The target is ribosome-binding factor A from Desulfobacterales.

Target sequence: MKSYKRSSRVQSKILSSVADLIKKKVNDPRLEMATVTGVKMSDDLHDAYIYFTVYSTGSDRKRLQDEAMEGFDSASGFIRKLLAKQLGVRYMPKIRFIHDI

Starting minibinder sequence: DKEEVKVYIDVFKELIEKIPDEEKKERVLGPLIALMEEKNPNIWASIIVTISHLLVKYLGGKVTKEQIEEEAEKRLKIVESQ

In silico complex, binder last:
């Protein structure tokens, strides 16, 4: 049934919590400019896709994108542990970071 | 919701002006412009978190994330009472 206002607020809360967690706990300067734009689980729950982008008005967007990817790769194990704790799951899926164009 | 986002944009614009470093102001403008143009409600909260984090950092902790949220809620209540 249509509860999309409540569903939208819950989804926004989840996105906000993931974004905040990555910035507060990871504390990697390469991730400072990264914005999580979506979190999606595969149907079999073996993979979690974390979409991100960098918003920049300057000519440095490509460099910031590359740095963000490096930061996510470097911190992926730590991020996986933090997400598992926050989500309260028994088995945490493999995490993949995807640049969202 | 849309009205809440508009309130956050106004709060953010005021706080950006208080950043002393012009390069850091520019770093916050990108995400702010994105928030003003974003049509997907599922992304608004994530951009708001990014901007809030930068503002807390670039204002040297003179404002907290909680204070930003409180100011936005206060303004939203005023708008909704009209």

Every structure and outcome here is a computed prediction, with no experimental confirmation.

## Candidate 1: N42H

Does N42H strengthen binding to the target? Yes, it is predicted to. Binder position 42, in helix 3, only grazes the target's Leu15 as either asparagine or histidine, so the contacts don't explain the gain. His42 joins the parent sequence, the best design so far and the base for the next candidate.

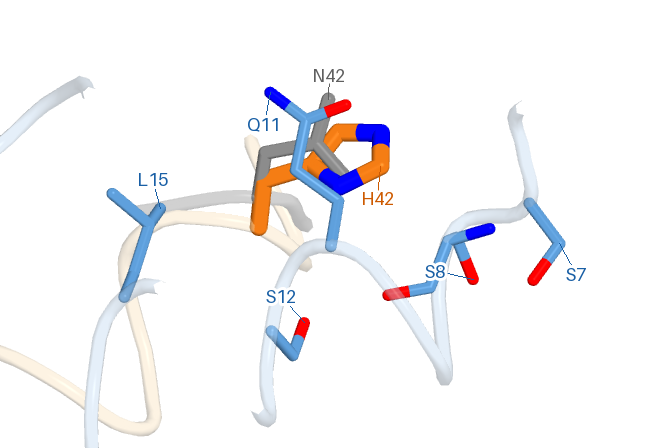
N42H near target Ser8, Gln11, Ser12 and Leu15, with the old side chain gray, the new one orange and target residues blue. Only one of the repeated predictions is pictured each time, with dashes for its possible hydrogen bonds; the text goes by what most predictions agree on, which may be fewer bonds.

## Candidate 2: P31T

Before P31T goes on an order sheet, does it hurt binding? Yes, predicted binding suffers. In binder helix 2, Pro31 rests against target Met33 and Tyr55, while threonine keeps only Tyr55. Proline's nonpolar ring probably suits this greasy patch better, and it stays.

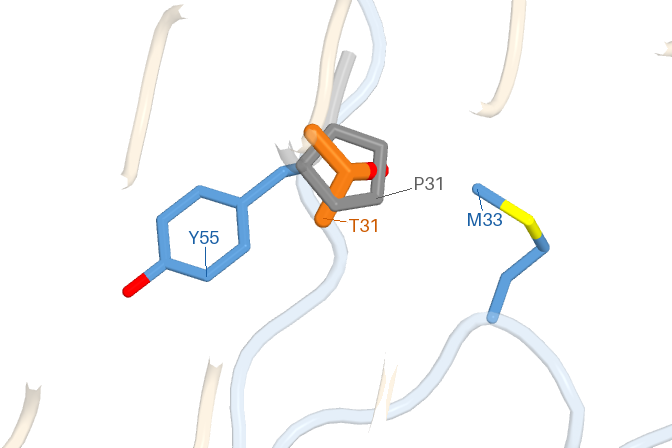
P31T beside target Met33 and Tyr55.

## Candidate 3: L54Y

Is L54Y likely to be harmful? Yes, the prediction is far worse. Leu54, in binder helix 3, lies against target Glu32 and Met33. With tyrosine, the binder cannot be placed reliably, which suggests that the site depends on leucine's shape and nonpolar character. The parent sequence keeps Leu54.

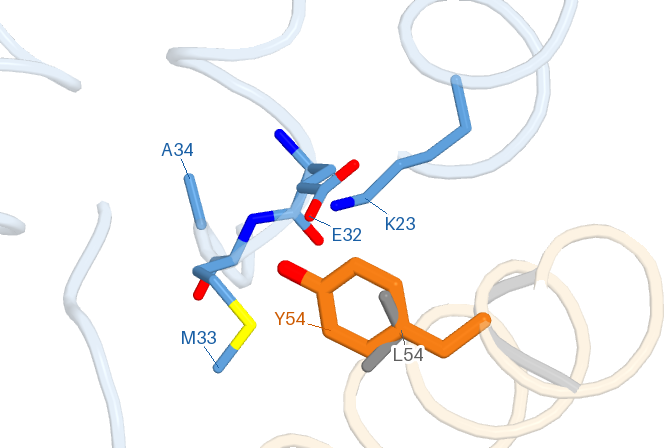
L54Y laid onto the parent's pose, near target Lys23, Glu32, Met33 and Ala34.

## Candidate 4: H53W

Can you tell me if H53W compromises binding? It doesn't; it strengthens the modelled binding. His53, in binder helix 3, leans on target Lys23. Tryptophan keeps that contact, reaches target Lys24 and hydrogen-bonds to target Asp20. Its larger ring plausibly covers more of the lysines' hydrocarbon stems while offering an NH to the acid. Trp53 is carried forward.

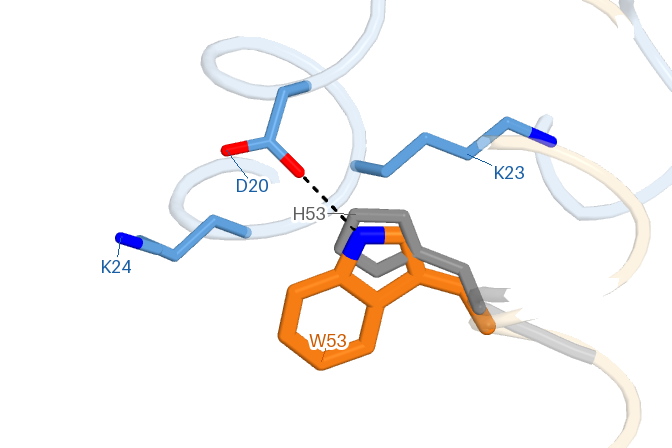
H53W with target Asp20, Lys23 and Lys24.

## Candidate 5: R27H and H42F

Do R27H and H42F compromise binding relative to the parent sequence? Yes, they are predicted to. In binder helix 2, His27 still touches target Met33 but loses arginine's salt bridge to target Glu32. Binder His42, which by now sits against target Ser8 and Gln11, gives way to a phenylalanine touching Gln11, Ser12 and Leu15. The lost charge pair is a reasonable suspect, though the two effects can't be separated. Neither substitution is kept.

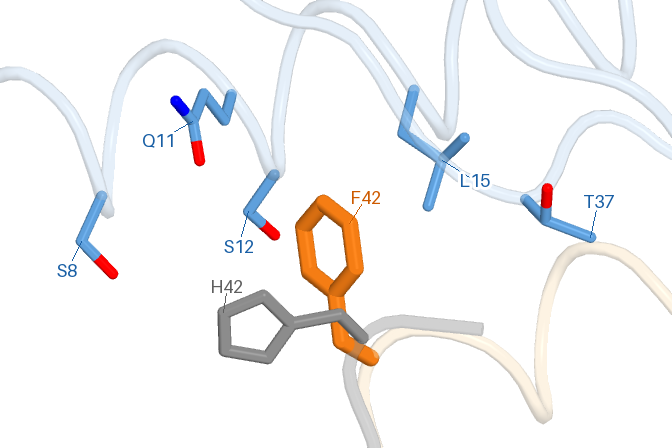
H42F among target Ser8, Gln11, Ser12, Leu15 and Thr37.

## Candidate 6: A34I

Does A34I strengthen binding? No, predicted binding gets much weaker. Ala34, in binder helix 2, sets its methyl group against target Tyr55, and the isoleucine version finds no dependable docking position. There may be too little room for a branched side chain, so alanine remains.

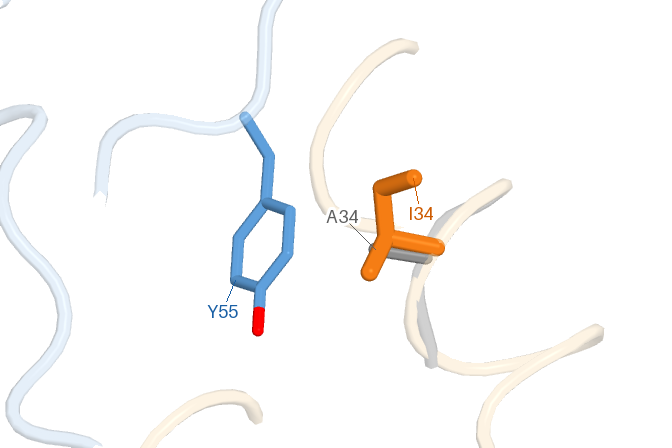
A34I superimposed on the parent's pose, next to target Tyr55.

## Candidate 7: E23K and M36K

Before ordering E23K with M36K, should we expect binding to suffer? No, the pair is actually predicted to help. Both sit in binder helix 2, and neither touches the target consistently before or after. Elsewhere, binder Arg27 is no longer close to the like-charged target Arg63. Reduced repulsion might contribute, but the link is indirect and neither lysine can take the credit alone. Both enter the parent sequence.

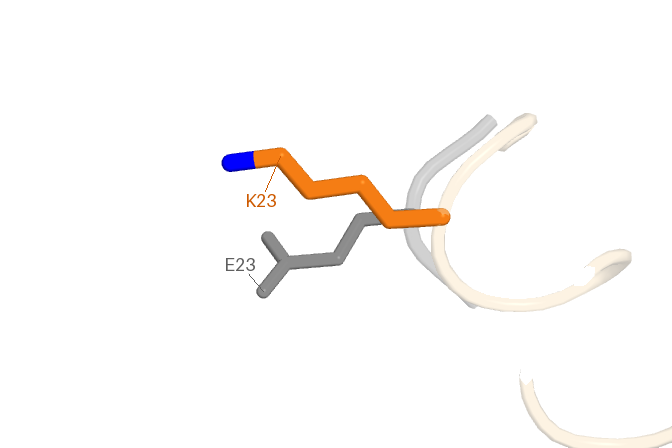
E23K, with no target residue close enough to draw.

## Candidate 8: W53Y and K57H

Are W53Y and K57H likely to be harmful? Yes, they are predicted to be very harmful. In binder helix 3, Trp53 engages target Asp20, Lys23 and Lys24, and Lys57 forms a salt bridge with target Glu32. The candidate yields no trustworthy complex. Tyrosine may not reproduce tryptophan's fit, and a shorter, mostly neutral histidine is a poor stand-in for lysine. Either could be responsible, and both are dropped.

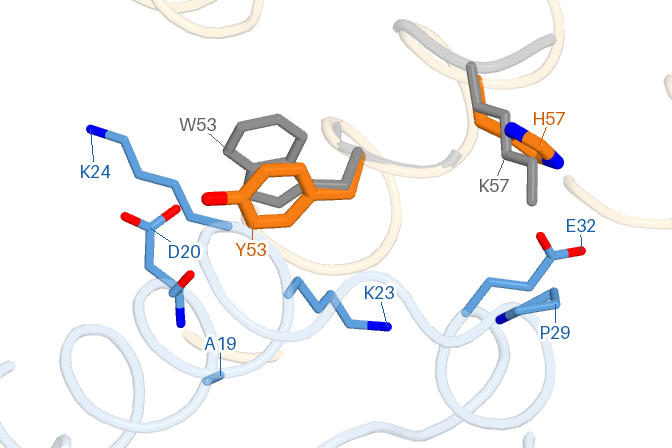
W53Y and K57H laid onto the parent's pose, near target Asp20, Lys23, Lys24 and Glu32.

## Candidate 9: G30R

Tell me, does G30R compromise binding? Yes, computed binding is badly compromised. Gly30, in binder helix 2, just brushes target Tyr55, Ser56 and Thr57. Arginine presses against all three and target Met33, while binder Pro31 loses its own Met33 contact. The long side chain may disturb a close fit, a reminder that touching more of the target need not help. Gly30 stays.

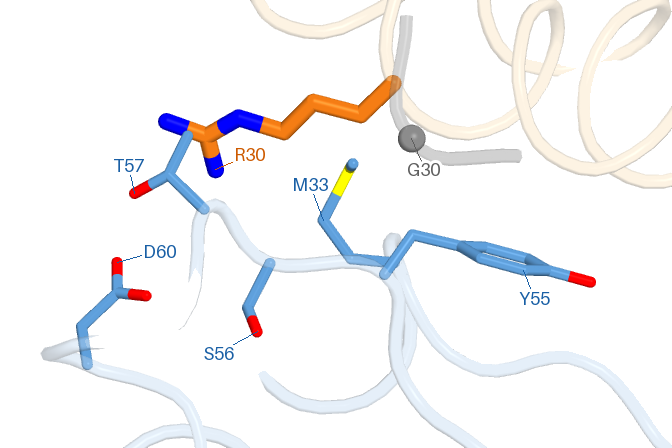
G30R with target Met33, Tyr55, Ser56, Thr57 and Asp60.

## Candidate 10: P31L, E38D, L54E and K65H

Do P31L, E38D, L54E and K65H compromise binding relative to the parent sequence? Yes, the predicted loss is large. In the parent, binder Pro31 and Leu54 both contact target Met33, the binder's loop residue Glu38 skims target Tyr55, and its Lys65, in helix 4, pairs with target Asp20. The candidate has no reliable placement. Putting an acid beside target Glu32 and removing a salt bridge both look costly, but no single cause is isolated. All four are discarded.

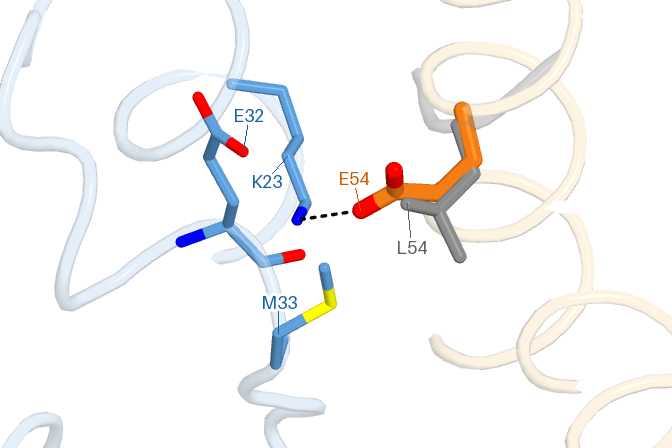
L54E near target Lys23, Glu32 and Met33.

## Candidate 11: I47L and K57G

Do I47L and K57G strengthen binding? No, modelled binding is far weaker. In binder helix 3, Ile47 lies against target Tyr55 and Lys57 pairs with target Glu32. The candidate docks differently, with Leu47 against target Ser16 and Gly57 just reaching target Tyr55. Glycine removes the charge and tends to loosen helices, which may explain the shift, though leucine could contribute too. The parent sequence is unchanged.

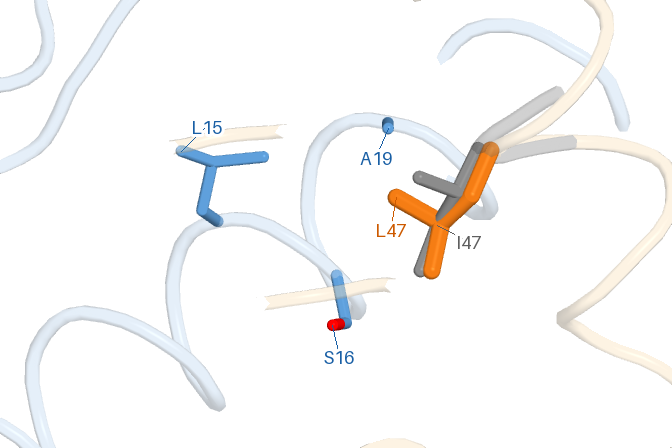
I47L with the old binder laid onto the new pose, near target Leu15, Ser16 and Ala19.

## Candidate 12: D1G, P41A, A45N and I47R

Before D1G, P41A, A45N and I47R go on an order sheet, do they hurt binding? No, together they improve the prediction. Binder position 1 has no consistent target contact either way. In helix 3, Ala41 loses proline's backbone hydrogen bond to target Ser12, but Asn45 now hydrogen-bonds to that serine, which Ala45 only grazed. Arg47 gives up isoleucine's contact with target Tyr55 and lightly touches target Thr35 and Thr53.

Other contacts shift as well: binder Ile33 replaces Pro31 against target Tyr55, and binder His42 gains target Ser12. Asparagine's amide is a natural partner for a serine, but the gain belongs to the set, and all four are carried forward.

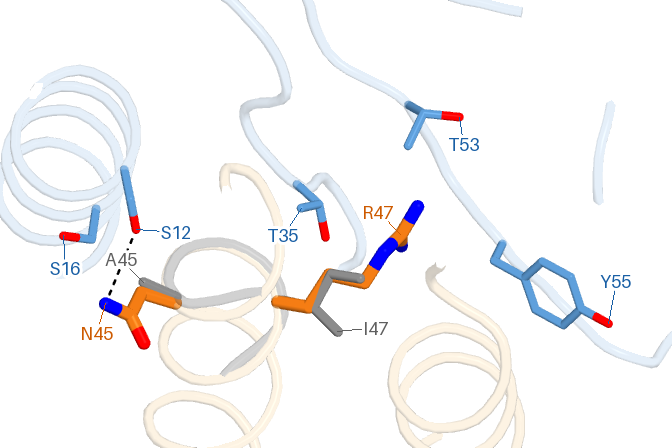
I47R and A45N with target Ser12, Ser16, Thr35, Thr53 and Tyr55.

## Candidate 13: G30Y, H42D, I43F and S46V

Are G30Y, H42D, I43F and S46V likely to be harmful? Yes, binding is expected to be far worse. Binder Gly30 skims target Tyr55 and Thr57, His42 meets target Ser8, Gln11 and Ser12, and Ile43 rests on target Thr37. Binder Ser46 touches target Leu15 and hydrogen-bonds to the backbone of target Val36. No convincing complex emerges after the changes. Added bulk, a new charge or the missing hydroxyl could each matter, and none of the four is kept.

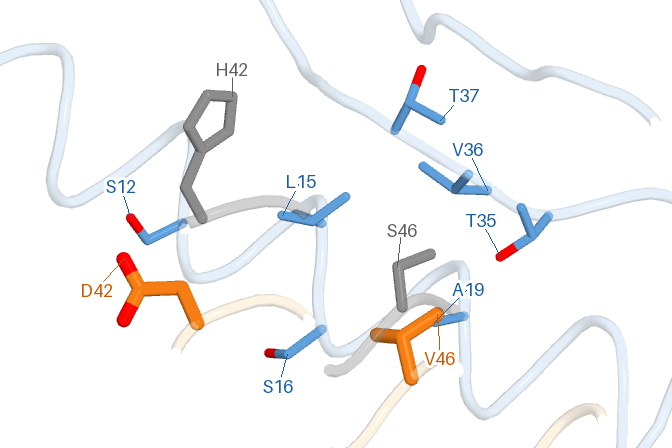
H42D and S46V near target Ser12, Leu15, Val36 and Thr37.

## Candidate 14: P31V and S46Q

Can you tell me if P31V and S46Q compromise binding? Yes, predicted binding falls sharply. They replace binder Pro31, which sits on target Met33, and binder Ser46, with its bond to the target's Val36 backbone. The resulting arrangement is too uncertain to read. Glutamine can hydrogen-bond but may be too long here, and losing proline may add to the cost, as it did alone in P31T. Both original residues stay.

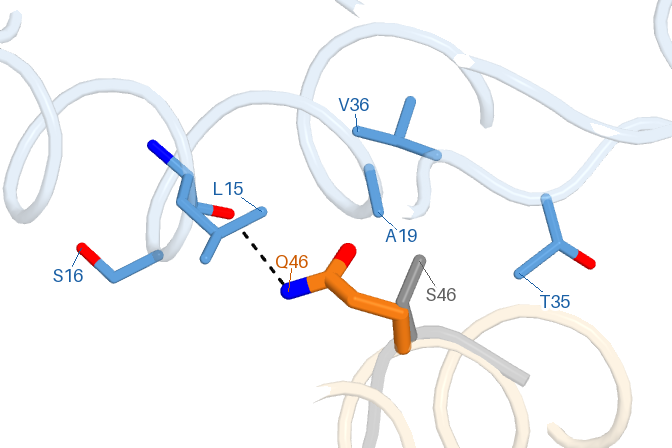
S46Q among target Leu15, Ser16, Ala19, Thr35 and Val36.

## Candidate 15: R27Q and V49I

Do R27Q and V49I compromise binding relative to the parent sequence? Yes, computed binding is weaker. Binder Gln27 loses the salt bridge to target Glu32 and scarcely reaches target Met33. In helix 3, Ile49 contacts target Ser16, Ala19 and Asp20, just as valine does. Binder Ile33, His42 and Asn45 also lose their links to target Tyr55, Gln11 and Ser12, respectively. Both candidates that remove Arg27 fare worse, hinting that its charge matters, though neither tests it alone. The pair is dropped.

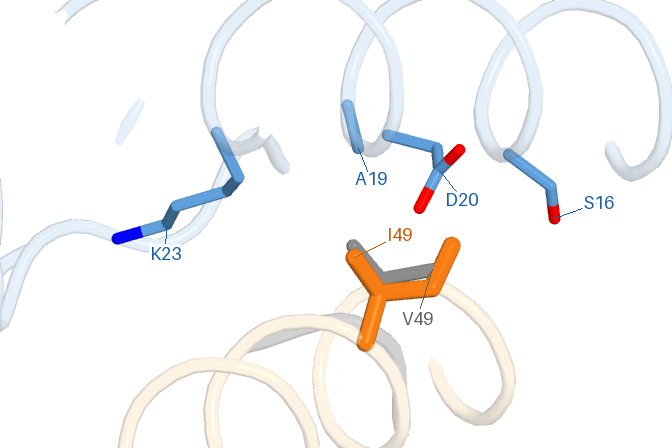
V49I with target Ser16, Ala19, Asp20 and Lys23.

## Candidate 16: L54H

Does L54H strengthen binding? No, it is predicted to weaken it greatly. Without Leu54 against target Glu32 and Met33, the binder again has no credible placement. Tyrosine and histidine each fare badly alone, as does glutamate in combination, suggesting a need for an aliphatic side chain. Leu54 is retained.

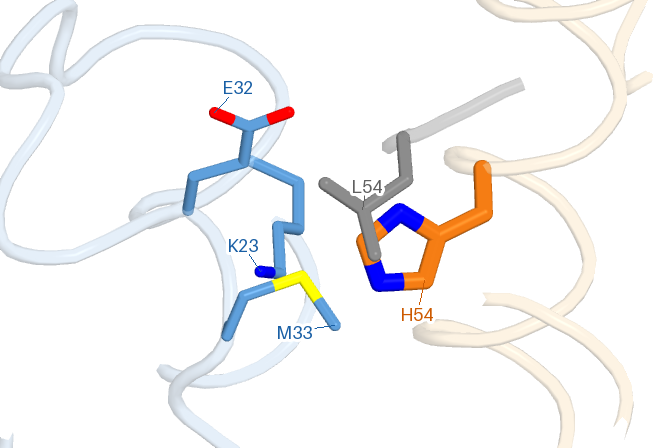
L54H beside target Lys23, Glu32 and Met33.

## What the predictions favor

The best design is candidate 12, whose predicted interface is confident and far better than the starting one. It carries D1G, E23K, M36K, P41A, N42H, A45N, I47R and H53W.

Final sequence: GKEEVKVYIDVFKELIEKIPDEKKKERVLGPLIALKEEKNAHIWNSRIVTISWLLVKYLGGKVTKEQIEEEAEKRLKIVESQ

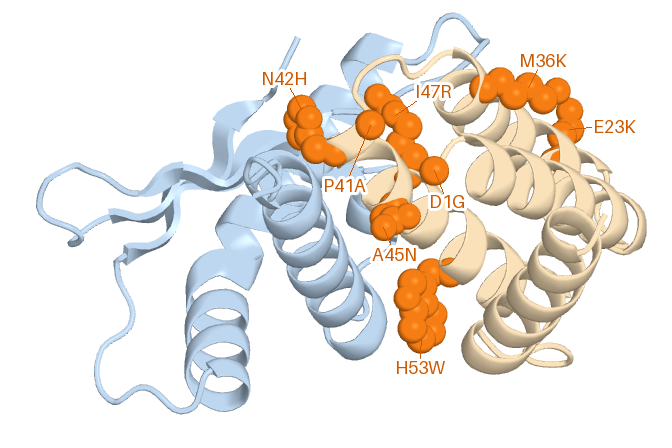
The final complex, with the target pale blue, the binder pale orange and side chains that differ from the start as orange spheres.

The predictions favor an interface built on binder helix 3, supported by helix 2. Positive side chains meet the target's acids: binder Arg27 and Lys57 pair with Glu32, which also takes a hydrogen bond from binder Tyr58, and binder Lys65 pairs with Asp20. At position 53, a large aromatic hydrogen-bond donor, tryptophan, suits target Asp20, Lys23 and Lys24.

Around target Met33 and Tyr55, the preference is for closely fitting nonpolar residues: binder Pro31, Ile33, Ala34 and especially Leu54, with glycine at 30. Small hydroxyl side chains, binder Ser46 and Thr50, bond to the target's stretch from Ala34 to Val36, while polar His42 and Asn45 meet the area around target Ser12. Binder Ile43 and Val49 add nonpolar packing. Several of these roles rest on modelled contacts or combined substitutions, and positions 33, 50 and 58 are never varied.

The predictions argue against bulk at binder positions 30 and 34, polar or aromatic residues at 54, and replacing Pro31. With less certainty, they also disfavor changing Ser46 or giving up the salt bridges to target Glu32.